# Editing a minibinder against a Sphingomonas DUF6265 protein

The target was a DUF6265 domain-containing protein from an unclassified Sphingomonas, possibly a single domain of it: MPLAATGSDDNTGLPEWLAGRWCGADGPQGQTCETWQQAAGGTMLGTSQTVKDGKTVAFEFLRITLEGGIAVYLPQPGGNPPVPFRAVAGKEGVTFVNAAHDYPQRIQYRRVSDMLTAEISLADGSKAMRWTFNRVH

The starting design was a 66-residue minibinder: MEDKLRKFRVEKDGDIYIPYAYSNEDDENVTLMIDFYKDGEIVKKEPYTIKELKDDGYTVEEVEVQ

Modelled complex:
Amino acid sequence: MPLAATGSDDNTGLPEWLAGRWCGADGPQGQTCETWQQAAGGTMLGTSQTVKDGKTVAFEFLRITLEGGIAVYLPQPGGNPPVPFRAVAGKEGVTFVNAAHDYPQRIQYRRVSDMLTAEISLADGSKAMRWTFNRVH
Amino acid sequence: MEDKLRKFRVEKDGDIYIPYAYSNEDDENVTLMIDFYKDGEIVKKEPYTIKELKDDGYTVEEVEVQ
């Protein structure tokens, strides 16, 4: 498939397959759900929320936006100012990198059917941590 | 697919941590996020492999997820 965009809405390069509500297993550390809106205006908006014992114990505001045709992942843990991670070429899903950040330096999302995997690591893939989510209606 | 939730007990000098990891890796390659507390609040979160923890003198044991 050619990479050149020809559509009326320039969302080319955004991981549109990420759209939906995705929840991990409920467990002793709570349950984390990520929600991503459909791409619009070159941007995808999202949230991450962990609920434990009926209380929100962690949250992030999230967005992925296009800068010069490159997707940039902008997480805001607790609503704090974002640390940008830029998309890089990869085999599966989408991978975002900021080698100047302490940790993580690499963030990857992969989707297979109704299962979403998120992985964080150092830039070389070491010290990896992963979470698996299932799509929710 | 093969990853599953795993629970560990990490201990050194009377300090005990109970981190979780979602992983299917060999134990020593598993990365754990350690939350350091001061006055009941987390002041630092640091990722360590189990190998790094053991090399630094921590005891690390996988325990049953309830």

The target site comprised strand residues M115, M129, R130 and W131 and loop residues A25, P28, Q29, Y103, K127 and A128, mixing nonpolar surface with positive charges. Every structure and outcome below was computed, and none was measured in a laboratory.

Each mutant was compared with its parent, the best design so far. Edited positions always refer to the binder.

## Mutant 1

The edits were D to Y at position 3, S to N at position 23, P to D at position 47 and T to I at position 49. The mutant came out behind in the prediction. Neither it nor the starting design was confidently placed on the target, so contacts offered no explanation.

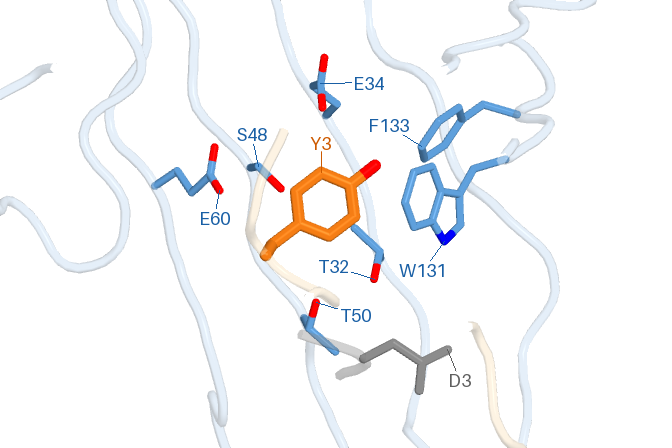
D to Y at position 3 near target E34, W131 and F133, with the old binder overlaid on the new pose (old side chain gray, new orange, target residues blue). Each close-up shows one of several predicted models, with close polar atoms joined by dashes; only those that persist from model to model count as bonds in the text.

## Mutant 2

Changing Y to F at position 22, M to R at position 33 and P to I at position 47 also left the design behind. These strand edits yielded no reliable complex to interpret, and the starting design remained the parent.

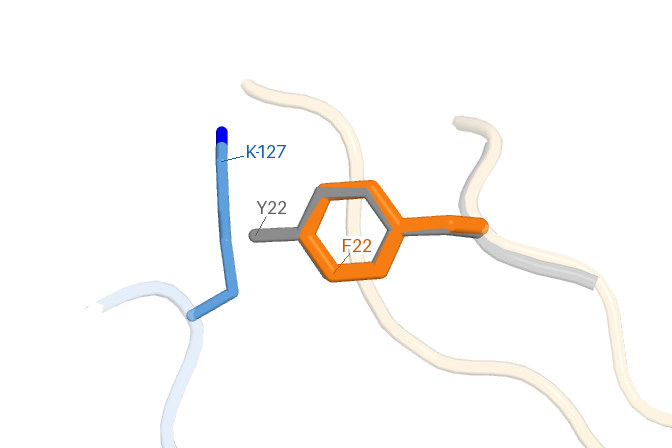
Y to F at position 22 near target K127, with the old binder overlaid on the new pose.

## Mutant 3

With A to V at position 21, E to D at position 25 and E to K at position 61, the mutant came out ahead and became the parent. The binder now had a defined placement: its loop residue D25 formed a salt bridge with target R130, its V21 grazed target M129, and its K61 made no lasting contact. The shorter acid may have suited the arginine, and valine may have stiffened strand 2, but neither was tested alone.

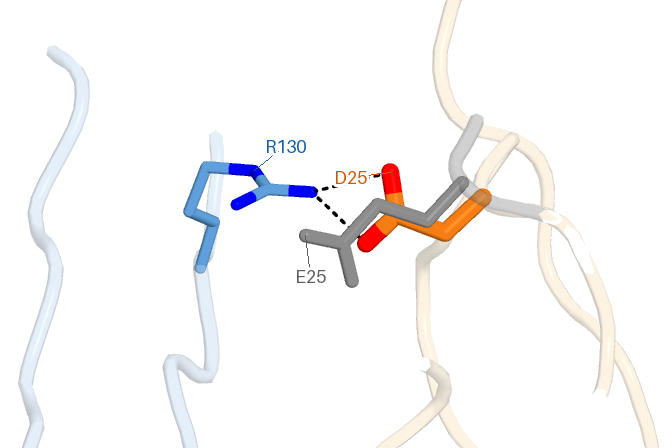
E to D at position 25 beside target R130.

## Mutant 4

This mutant combined D to S at position 3, D to Q at position 25 and P to V at position 47. It fell far behind, with no dependable placement. In the parent, both aspartates paired with target R130, while P47 rested against target Y103 and made a backbone hydrogen bond to target K127. Removing the charges or the proline ring could each have been costly.

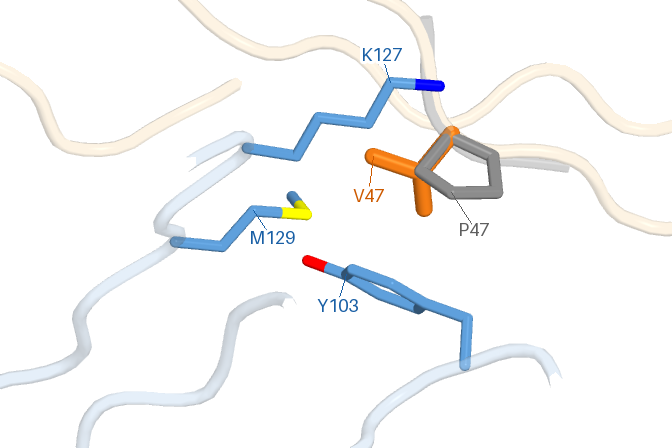
P to V at position 47, overlaid on the parent's pose near target Y103, K127 and M129.

## Mutant 5

Editing D to N at position 3, Y to K at position 20 and Y to W at position 22 put the design far behind and left its placement uncertain. Binder Y20 had lain against target P28 and Q29, and binder Y22 against target W131. Lysine lacks a flat ring, tryptophan needs more room, and asparagine cannot keep a salt bridge to target R130, so any of the edits might have contributed.

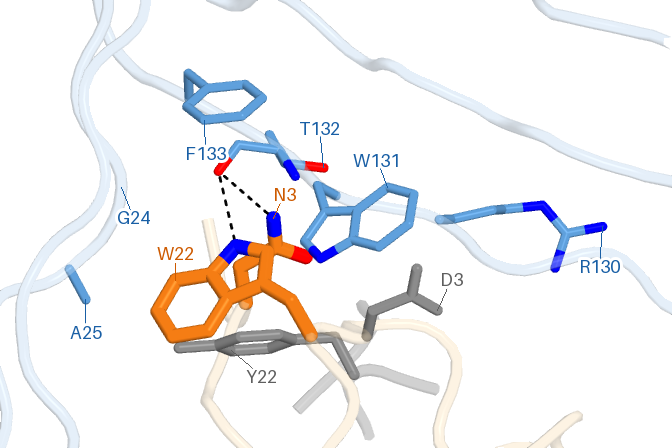
Y to W at position 22 and D to N at position 3, near target A25, R130 and W131.

## Mutant 6

A single edit, E to N at position 52, came out far behind in the prediction. The parent's glutamate reached from the helix to form a salt bridge with target K127. With the shorter, neutral asparagine, no convincing complex emerged, suggesting that this charge pair helped anchor the binder.

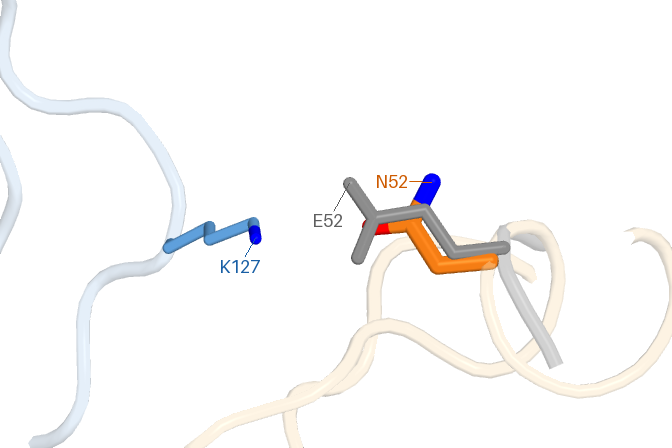
E to N at position 52, overlaid on the parent's pose beside target K127.

## Mutant 7

Here D to Q at position 25 accompanied T to W at position 31 and P to K at position 47. The mutant finished far behind and could not be placed reliably. Binder T31, on strand 3, had fitted against target K127 and M129, where tryptophan may have been too bulky. The other edits removed an acid from beside target R130 and put a positive charge near target K127.

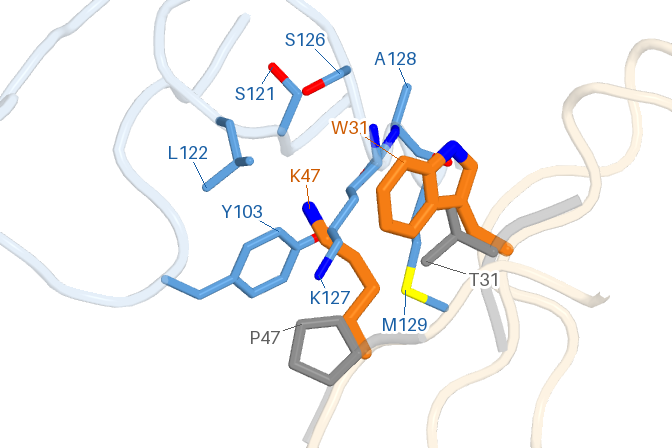
P to K at position 47 and T to W at position 31, overlaid on the parent's pose near target Y103, K127 and M129.

## Mutant 8

The edits E to I at position 2, I to T at position 16 and D to V at position 27 moved the design ahead, and all were kept. Binder I2 now packed against target M115, whereas the glutamate had lacked a steady partner. Positions 16 and 27 stayed out of contact. The nonpolar pairing may have helped, although its effect was not isolated.

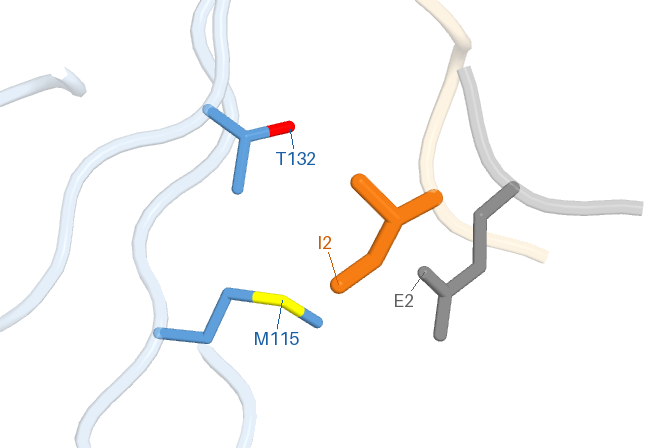
E to I at position 2 near target M115 and T132.

## Mutant 9

Changing I to V at position 2, L to S at position 5 and V to A at position 21 sent the mutant far behind. The parent's side chains had met target M115, P28 and, lightly, M129, respectively. Every edit trimmed nonpolar surface, which may explain why the binder no longer had a clear placement.

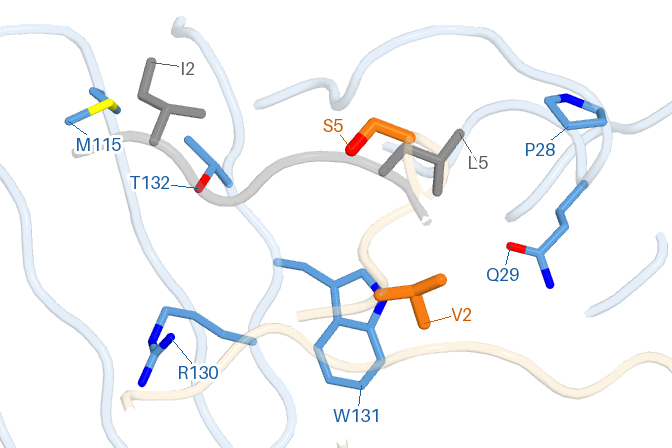
L to S at position 5 and I to V at position 2, overlaid on the parent's pose near target P28, Q29 and M115.

## Mutant 10

This mutant carried Y to Q at position 17, P to L at position 19, L to A at position 53 and E to P at position 64. It came out ahead and replaced the parent. None of these positions touched the target consistently before or after, so their contacts did not explain the gain. Removing a proline might have regularized strand 2.

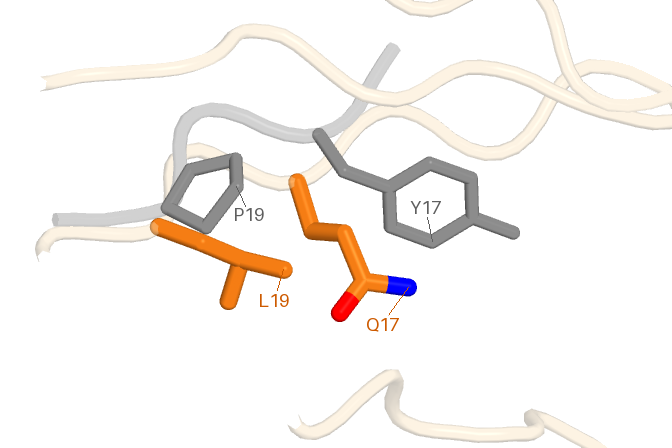
Y to Q at position 17 and P to L at position 19, with no target residue close enough to draw.

## Mutant 11

Together, V to L at position 21, Y to E at position 22, D to E at position 25 and P to S at position 47 came out far behind, without a trustworthy complex. Binder V21 and D25 had only brushed the target in this parent. Losing the rings of Y22, against target W131, and P47, against target Y103 and K127, may have mattered more.

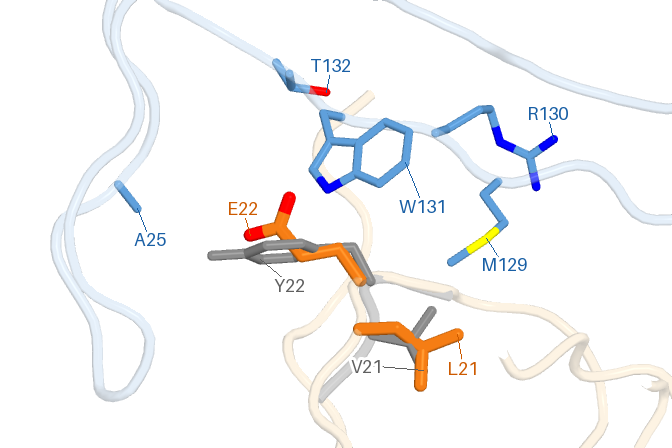
Y to E at position 22 and V to L at position 21, overlaid on the parent's pose near target M129, R130 and W131.

## Mutant 12

The edits were I to E at position 2, E to D at position 28, D to S at position 35 and D to K at position 56. The prediction put this mutant far behind. None of these positions, even I2, held a steady contact in this parent. The new E2 skimmed target M115 and T132, while binder L5 lost its packing against target P28 and binder Y22 gained a hydrogen bond to target Q29. The interface appeared to have shifted unfavorably.

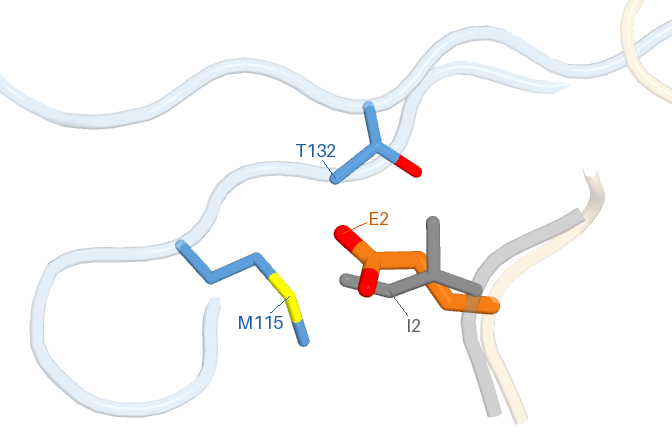
I to E at position 2 near target M115 and T132.

## Mutant 13

On its own, P to D at position 47 left the design far behind, its placement unresolved. This strand 4 proline had nestled against target Y103 and K127, with a backbone hydrogen bond to the latter. Despite the nearby lysine, an acid was no substitute, which suggested a need for proline's nonpolar ring or rigid backbone.

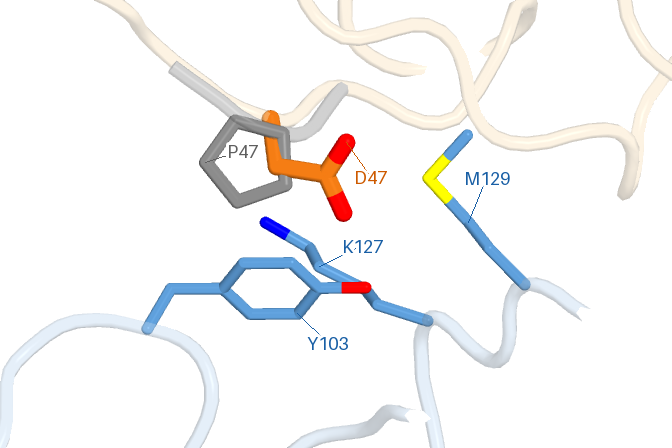
P to D at position 47, overlaid on the parent's pose near target Y103, K127 and M129.

## Mutant 14

With Y to K at position 20, D to P at position 25, M to A at position 33 and E to M at position 52, the mutant trailed far behind and lacked a reliable placement. Binder M33 had spanned target Y103 and M129, probably beyond alanine's reach. However, the salt bridge to target K127 was also removed, and mutant 6 suggested that this alone could suffice.

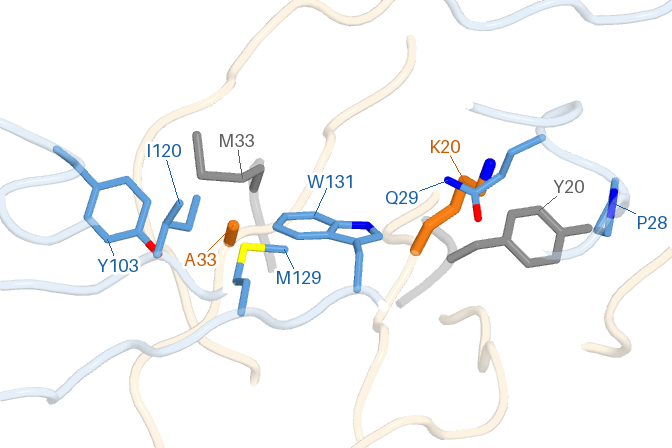
M to A at position 33 and Y to K at position 20, overlaid on the parent's pose near target P28, Q29, Y103 and M129.

## Mutant 15

The edits T to I at position 16, Q to Y at position 17, V to A at position 21 and V to D at position 27 restored starting residues. The mutant came out far behind, with no settled placement. Of these positions, only 21 had touched the target, lightly at M129. Alanine there had also accompanied uncertain placement in the starting design and mutant 9, hinting at a role for valine that so slight a contact did not explain.

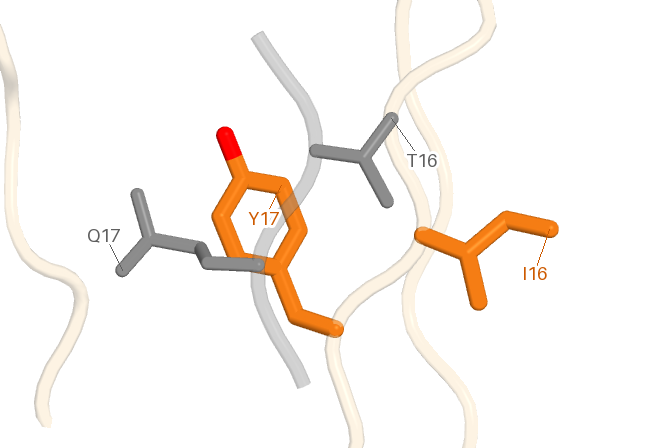
Q to Y at position 17 and T to I at position 16, with no target residue close enough to draw.

## Mutant 16

Combining L to V at position 5, Y to R at position 20, Y to F at position 22 and E to H at position 52 dropped the design far behind. No credible complex remained. Packing against target P28, Q29 and W131 may have suffered, but the simultaneous loss of the acid facing target K127 prevented any verdict on the milder edits.

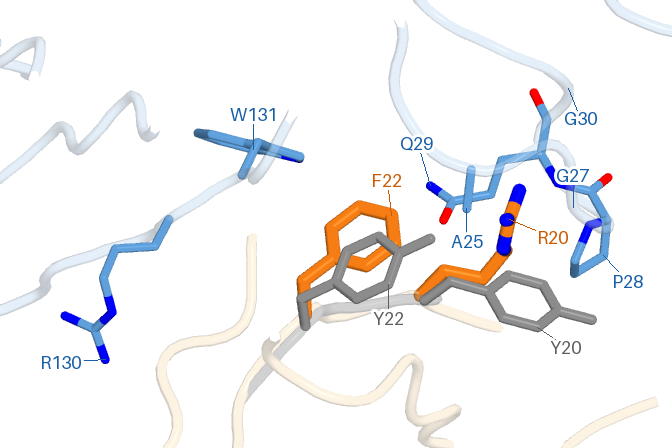
Y to F at position 22 and Y to R at position 20, overlaid on the parent's pose near target P28, Q29 and W131.

## Mutant 17

This mutant had D to Q at position 3, L to F at position 5, D to G at position 25 and M to K at position 33. It landed far behind and could not be positioned with confidence. Both acids near target R130 were gone, a larger ring replaced the leucine against target P28, and a charge replaced the methionine against target Y103 and M129. Each was a plausible cause.

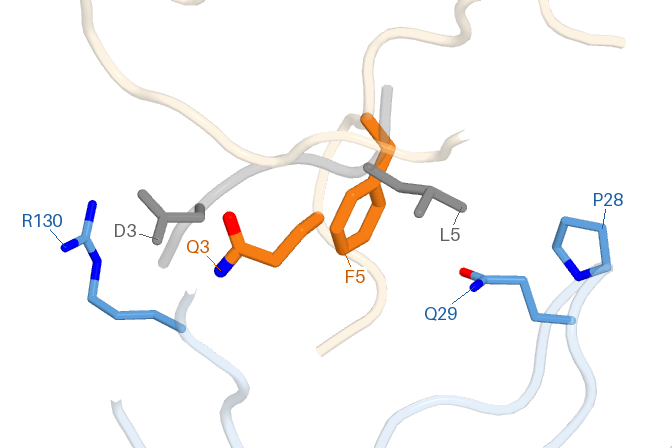
L to F at position 5 and D to Q at position 3, overlaid on the parent's pose near target P28, Q29 and R130.

## Mutant 18

The lone edit E to K at position 46 came out ahead in the prediction and was kept. Neither side chain made steady contact with the target, so the benefit was presumably indirect, perhaps through the charge balance of strand 4 beside binder P47.

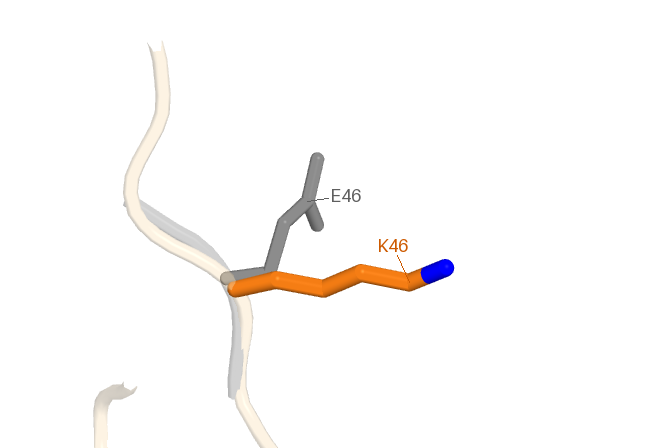
E to K at position 46, with no target residue close enough to draw.

## What this target wants from a binder

Mutant 18 was the best design, far ahead of the start in the prediction, and it retained the edits of mutants 3, 8 and 10: MIDKLRKFRVEKDGDTQILYVYSNDDVENVTLMIDFYKDGEIVKKKPYTIKEAKDDGYTVKEVPVQ

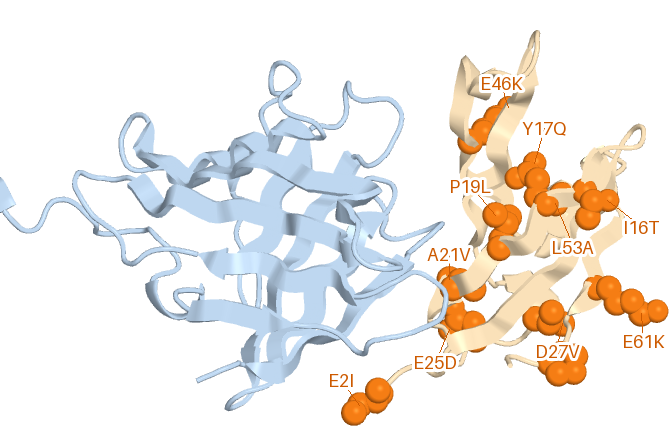
The final complex, with the target pale blue, the binder pale orange and side chains that differ from the start as orange spheres.

The predictions favored acids facing the target's positive charges: binder E52 for target K127, and binder D3 and D25 for target R130. They also favored proline at position 47, against target Y103 and K127. Among the interface residues, only E52 and P47 were tested by single edits, so they had the clearest support.

Around these, the favored design offered aromatic and largely nonpolar surfaces. Binder Y20 met target P28 and Q29, Y22 met target W131, L5 met target P28, and I2 met target M115. Its compact T31 and flexible M33 shared target M129, and every design that came out ahead carried V21.

The predictions argued against neutralizing the interface acids or replacing P47. Less certainly, because the edits came in groups, they also disfavored shrinking the packing side chains, crowding position 31, or putting charges at positions 20, 22 and 33.